A cysteine sits on a strand of the target, a bacterial molecular chaperone, with two methionines nearby and a leucine-rich helix alongside. Against this surface lies a 93-residue minibinder, which makes contact through two helices and a strand.

The target sequence is: MTDMPRSPGRKPYHYEMFNQQIGEIRSLLHILEMRDGLDEAANRPLLDIYETGEGVILEFDLPGFKLEDISLKVCGLMLMLDAYKPREATDGGLICMERHFGRFHHAVHIPGNVDPCSITAEYRRGVLRVVCPKTGELQVPIKEITIE

The starting binder is: SEAATIARMQPLFPLLIYAESSIKYAEDEETARRRKEAVIAVIRERAAALPTDVKITVDDSNGKQRLNAPDLLEYATRNLEESLEKARERLAQ

Here is the predicted structure of the unmutated complex.
């Protein structure tokens, strides 16, 4: 059997507009990265996304962060994670340096209809868990999400 | 239309969010300042091309605000200046 999903005959109109907005954002970021060095190699945290009966859950691996150094915002249906993990000074000499430090960034599309005002987040045991309850209506184009 | 104008404003917010972090954690103050100026120039150019009669809602730590295109530029400038100041504080350590 064929294993490659085809797009439905014609995509719903809202899918086309949303995908176009994502493309425009990437283009703007790319131009600024090339011209002005805006993006210095940011680390991308590992992410799982899964669906429950109540909505969508995202889980980011973010070991060793201070809560104050994690920023989570939603714009439309795009979840924007930015975080920073400073390398602490050490008295010893480094022998192996495999841990990731510095800036962490991930921009993720939230599947389904989600009310940005209902999104909650909790950081525990090095995992940032974001809960996006199902809803039928979006109200706010940008919202800062409080992390507990 | 209103929807078309909002769609043109929306990409500026992910840019702003990304830029704030890139400025705040820059390796030195000169880099932070240069990044701030570059992003403001982009936002200024894009905001100047937008109708001023449409407002978009922003809900952040200061509460809900309704911003037209000139307000968006002012909002972005204020946030990026704060990011630069945070970079200065971090680098002074």
């Amino acid at each position: 059997m064929t294993d490659m999903p085809r797009s439905p005959g014609r995509k719903p109109y809202h899918y086309e507009m949303f995908n176009q907005q994502i493309g425009e954002i990437r283009s703007l970021l790319h131009i600024l990265e090339m011209r002005d060095g805006l993006d210095e190699a940011a680390n991308r945290p590992l992410l799982d996304i899964y669906e429950t009966g109540e909505g969508v859950i995202l889980e980011f691996d973010l070991p060793g962060f201070k809560l104050e150094d994690i920023s989570l915002k939603v714009c439309g249906l795009m979840l924007m994670l930015d975080a920073y993990k400073p390398r602490e000074a050490t008295d010893g000499g480094l022998i192996c340096m495999e841990r990731h430090f510095g800036r962490f960034h991930h921009a993720v599309h939230i599947p389904g209809n989600v009310d940005p005002c209902s999104i909650t987040a909790e950081y525990r045991r090095g995992v940032l868990r974001v809960v996006c309850p199902k809803t039928g209506e979006l109200q706010v184009p940008i919202k800062e999400i409080t992390i507990e | 239309s209103e929807a078309a104008t909002i769609a043109r404003m929306q990409p500026l917010f992910p840019l702003l969010i990304y830029a704030e972090s890139s400025i705040k954690y820059a390796e030195d103050e000169e880099t932070a300042r240069r990044r701030k100026e570059a992003v403001i120039a982009v936002i200024r150019e894009r905001a100047a091309a937008l109708p001023t009669d449409v407002k978009i809602t922003v809900d952040d730590s200061n509460g809900k605000q309704r911003l037209n295109a000139p307000d968006l530029l002012e909002y972005a400038t204020r946030n990026l200046e704060e990011s630069l100041e945070k970079a200065r504080e971090r680098l002074a350590q």

Every structure and every effect on binding described here is computed rather than measured. Each variant adds one mutation to the working design, the best binder so far.

Binder P14, in the first helix, rests against target I25, C75, M78 and M80. Where does P14→M stand relative to the starting design? Ahead in predicted binding, so it becomes the working design. Methionine touches the same four residues. Its flexible, nonpolar side chain probably fills this sulfur-rich patch better, and removing a proline may also steady the helix.

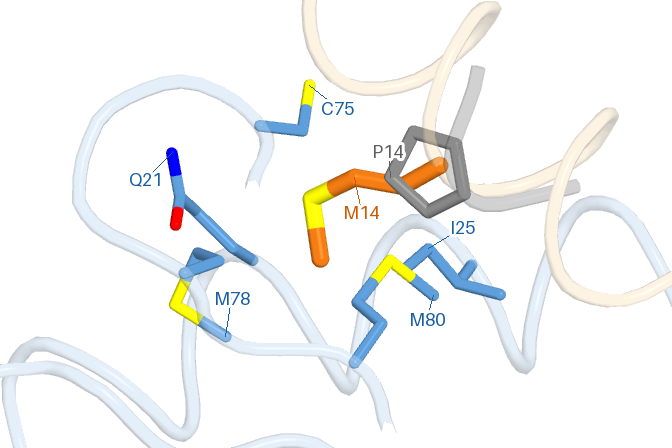
P14→M, with the old side chain in gray, the new one in orange, and target Q21, I25, C75, M78 and M80 in blue. These views use one predicted model apiece and draw its polar contacts as dashes; the text follows the consensus of the predictions, so the two can differ.

A turn earlier, binder P11 touches target E24. What is P11→A likely to do to binding? Likely enhance it, and the mutation is kept. Alanine contacts both E24 and I25, while binder R8 gains a salt bridge to E24 and binder A7 meets target Q20. A small, helix-friendly residue may let this stretch settle closer.

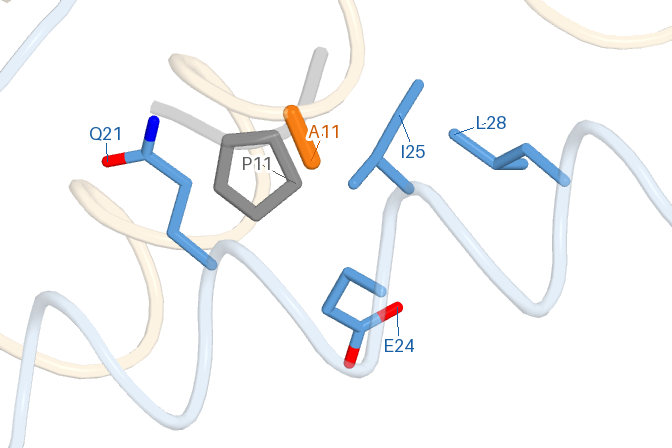
P11→A beside target Q21, E24, I25 and L28.

Binder L15 lies against target L28 and L32. Could L15→A boost binding? No, it is predicted to reduce it sharply. Alanine only grazes L28, and binder A7, Q10 and A11 each lose a contact. A methyl group seems too short to reach across both leucines.

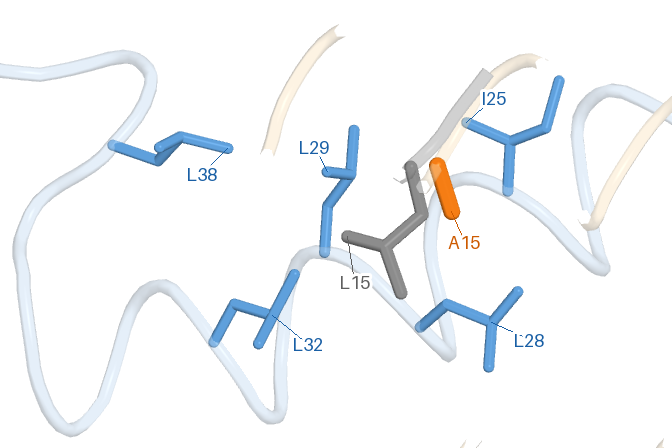
L15→A among target I25, L28, L29, L32 and L38.

Binder S22 just brushes target L38, E40 and R103. Can S22→K out-bind the working design? No, it is predicted to fall far short. Lysine presses against all three and hydrogen-bonds to the backbone of L38 and E40, but it brings a positive charge close to R103. That repulsion may outweigh the added bonds.

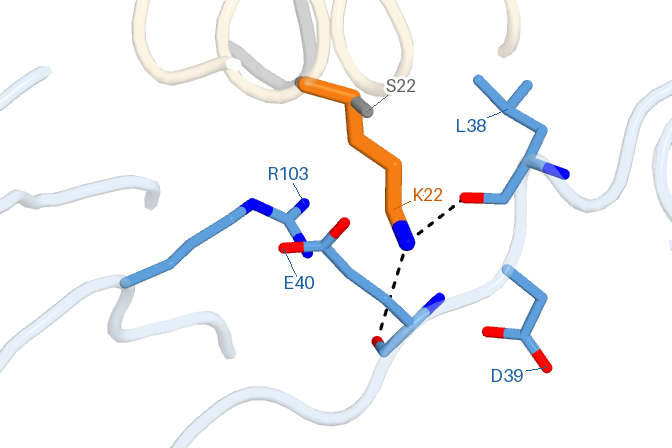
S22→K near target L38, D39, E40 and R103.

Binder I17 leans on K73 and M80 in the target's strands. Where does I17→N stand against the working design? Behind it in modelled binding. Asparagine keeps M80 but loses K73. A polar amide is presumably a poorer partner than isoleucine for methionine and the hydrocarbon stem of lysine.

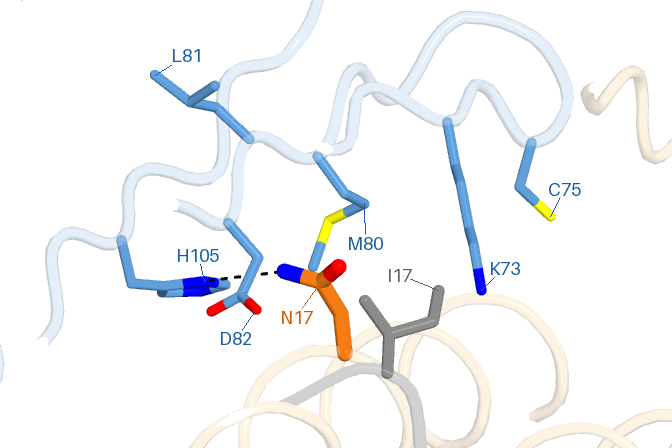
I17→N with target K73, C75, M80 and D82.

In the binder's second helix, R34 hydrogen-bonds to the backbone of target D36. What is R34→N expected to do to binding? Diminish it. Asparagine finds no lasting contact, probably because it cannot reach that loop, and the salt bridge from binder E45 to target R35 also disappears.

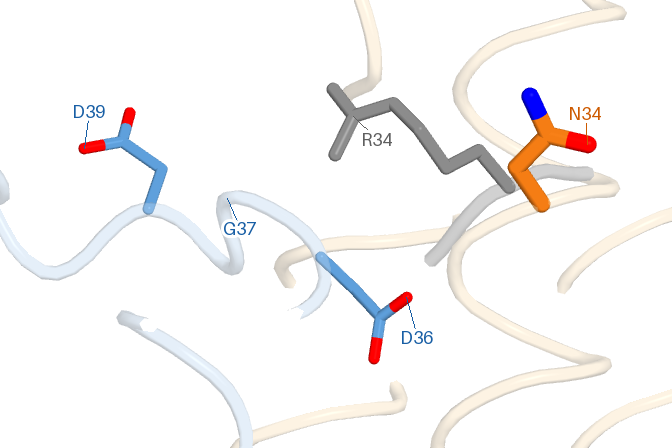
R34→N beside target D36, G37 and D39.

Back in the first helix, binder L12 touches only target L28. Could L12→N strengthen binding? No, it likely weakens it. Asparagine has no steady hold on the target, and contacts elsewhere are both gained and lost. Even this single leucine pairing appears to be useful.

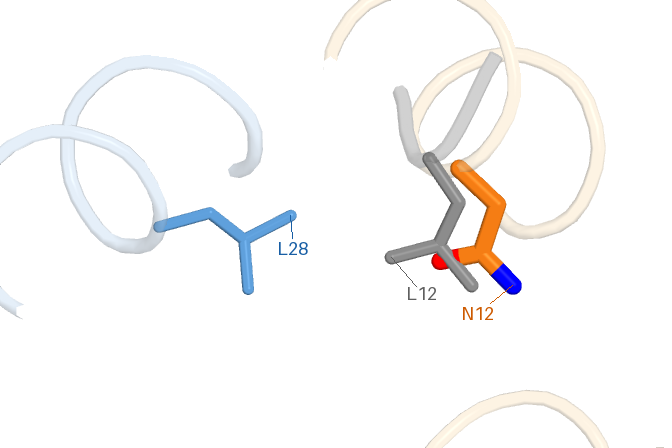
L12→N next to target L28.

Binder A11 sits against target E24 and I25. Can A11→S bind better than the working design? No, the prediction has it falling short. Serine only skims those two residues, and binder R8 loses its salt bridge to E24. Small size alone seems insufficient, perhaps because serine is more polar than alanine and less inclined to form a helix.

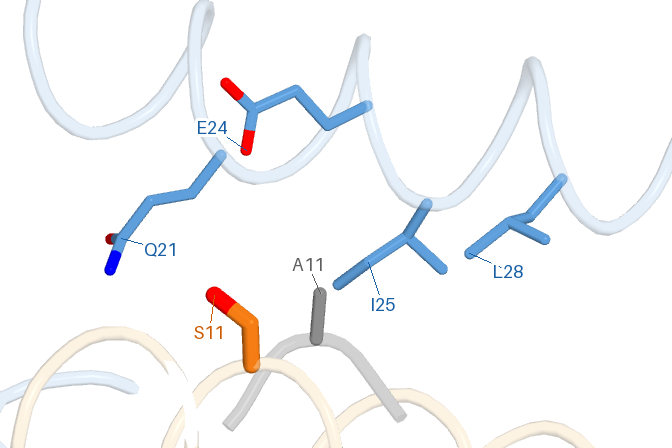
A11→S with target Q21, E24, I25 and L28.

Binder Q10 contacts target Q21 and C75 and hydrogen-bonds to the backbone of V140. Where does Q10→L place in predicted binding? Far ahead of the working design, so it joins M14 and A11. Leucine gives up the hydrogen bond, keeps Q21 and C75, and adds target I142, while binder S61 gains a backbone hydrogen bond to target E144. The space between C75 and I142 apparently suits a hydrophobic side chain better than an amide.

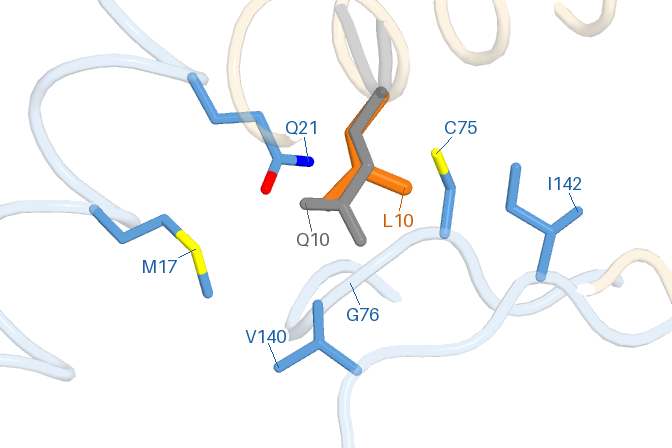
Q10→L among target M17, Q21, C75, V140 and I142.

Binder E20 forms a salt bridge with target K73. What is E20→K likely to do to binding? Likely little or nothing, and the working design keeps E20. Lysine replaces the bridge with two neighboring positive charges, so the contacts do not explain the tie. Possibly water screens these flexible side chains from each other.

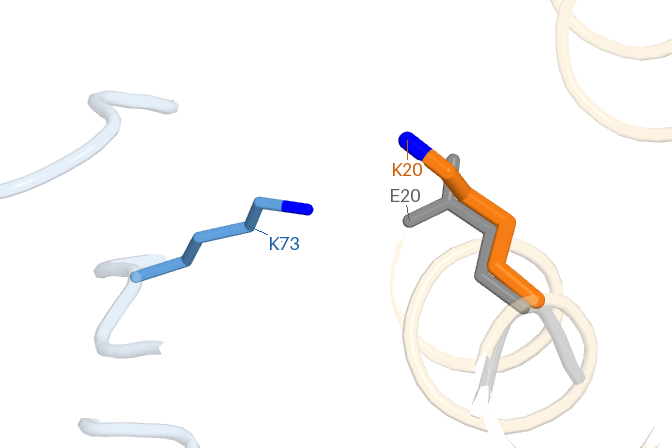
E20→K beside target K73.

Binder L10 nestles among target Q21, C75 and I142. Could L10→T improve binding? No, a large drop is predicted. Threonine retains only C75, and binder I6 and A7 lose contact with target M17 and Q21, respectively. It is probably too short and polar to span the site, and its branching next to the backbone suits a helix poorly.

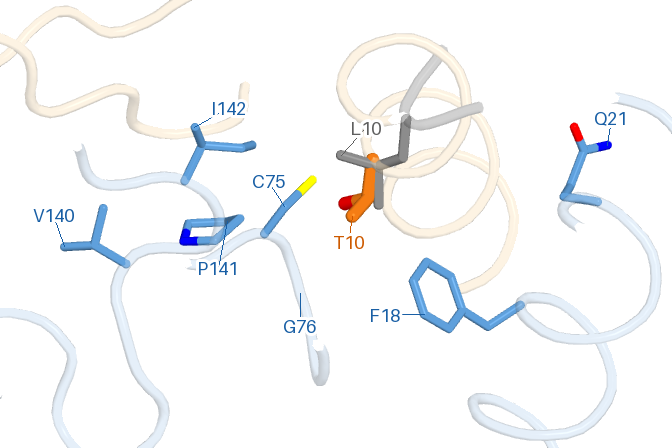
L10→T with target Q21, C75, V140 and I142.

Binder R46, in the second helix, lies against target L28. Can R46→E out-bind the working design? No, its computed binding falls far short. Glutamate hydrogen-bonds to target S27 and H30 and touches I31, but leaves L28. Binder L12 loses L28 too, and A11 loses target I25, suggesting that the new contacts come at the cost of the first helix's fit.

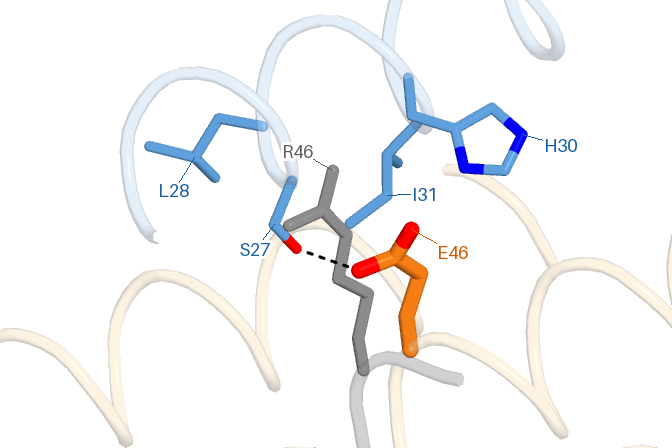
R46→E near target S27, L28, H30 and I31.

Binder M14 now touches target Q21, I25, C75, M78 and M80. Where does M14→E stand relative to the working design? Far behind in predicted binding. Glutamate hydrogen-bonds to Q21 and keeps I25 and M80, but loses C75 and M78. A hydrogen bond is unlikely to repay the cost of placing a charge in so oily a patch.

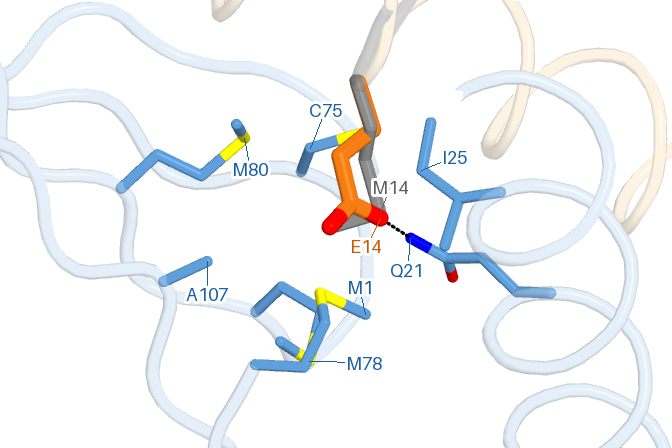
M14→E among target Q21, I25, C75, M78 and M80.

Consider binder L10 again, with its contacts to target Q21, C75 and I142. What is L10→N likely to do to binding? Likely diminish it. Asparagine keeps Q21 and C75 and hydrogen-bonds to Q21, yet misses I142, as glutamine and threonine do. Since its shape is close to leucine's, nonpolar character seems to matter here as well as reach.

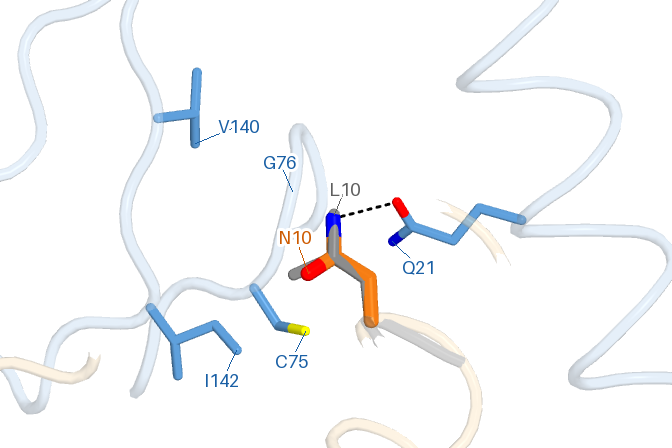
L10→N beside target Q21, C75, G76, V140 and I142.

Binder A11 meets target E24 and I25 with just a methyl side chain. Could A11→L boost binding? No, it is expected to reduce it greatly. Leucine touches the same pair, but binder A7, R8 and L10 lose packing against target Q20, E24 and Q21, respectively. The extra bulk may wedge the two helices apart.

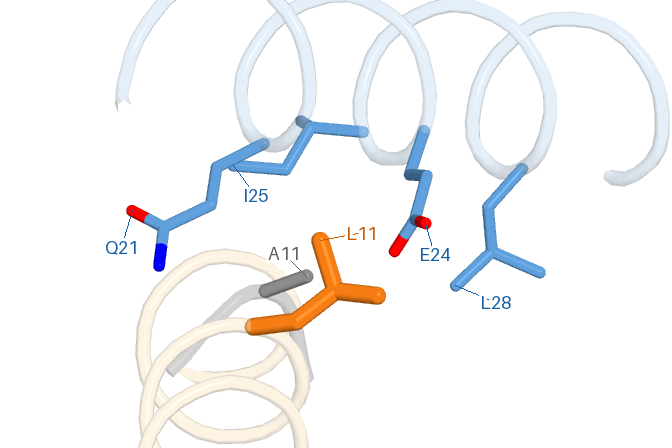
A11→L with target Q21, E24, I25 and L28.

The best design overall carries Q10→L, P11→A and P14→M. It is predicted to bind far better than the start, and its interface is modelled with confidence.

Its sequence is: SEAATIARMLALFMLLIYAESSIKYAEDEETARRRKEAVIAVIRERAAALPTDVKITVDDSNGKQRLNAPDLLEYATRNLEESLEKARERLAQ

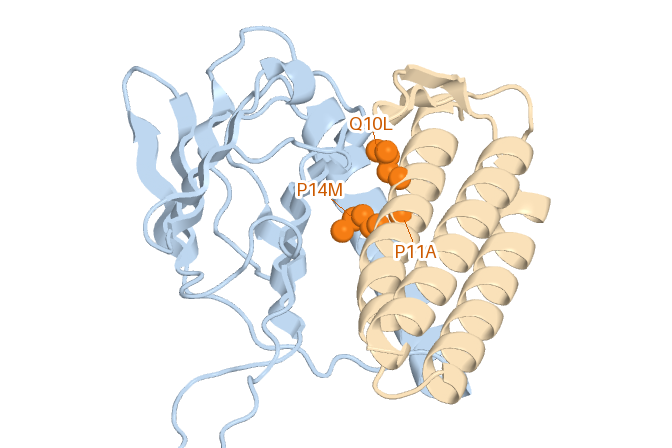
The final complex, with the target in pale blue, the binder in pale orange, and the side chains that differ from the start as orange spheres.

What, then, does this target want from a binder? The predictions favor a first helix with a nonpolar face cut to size. Leucine at 10 spans target C75 and I142, alanine at 11 fits closely against target E24 and I25, and methionine at 14 occupies the patch around target M78 and M80. They also favor keeping leucines at 12 and 15 against the target's helix, and isoleucine at 17 against its strands.

In the second helix, they favor the long arginines at 34 and 46, which reach the target's D36 backbone and L28. Binder Y18 and the strand that pairs with target I142 and E144 also contribute contacts, though no variant tests them, while binder position 20 tolerates a charge reversal. The predictions argue against polar residues at 10, 11, 12 and 17, proline at 11 or 14, bulk at 11, trimming 15 to alanine, glutamate at 14 or 46, and lysine at 22 beside target R103, even where the mutation brings a new hydrogen bond.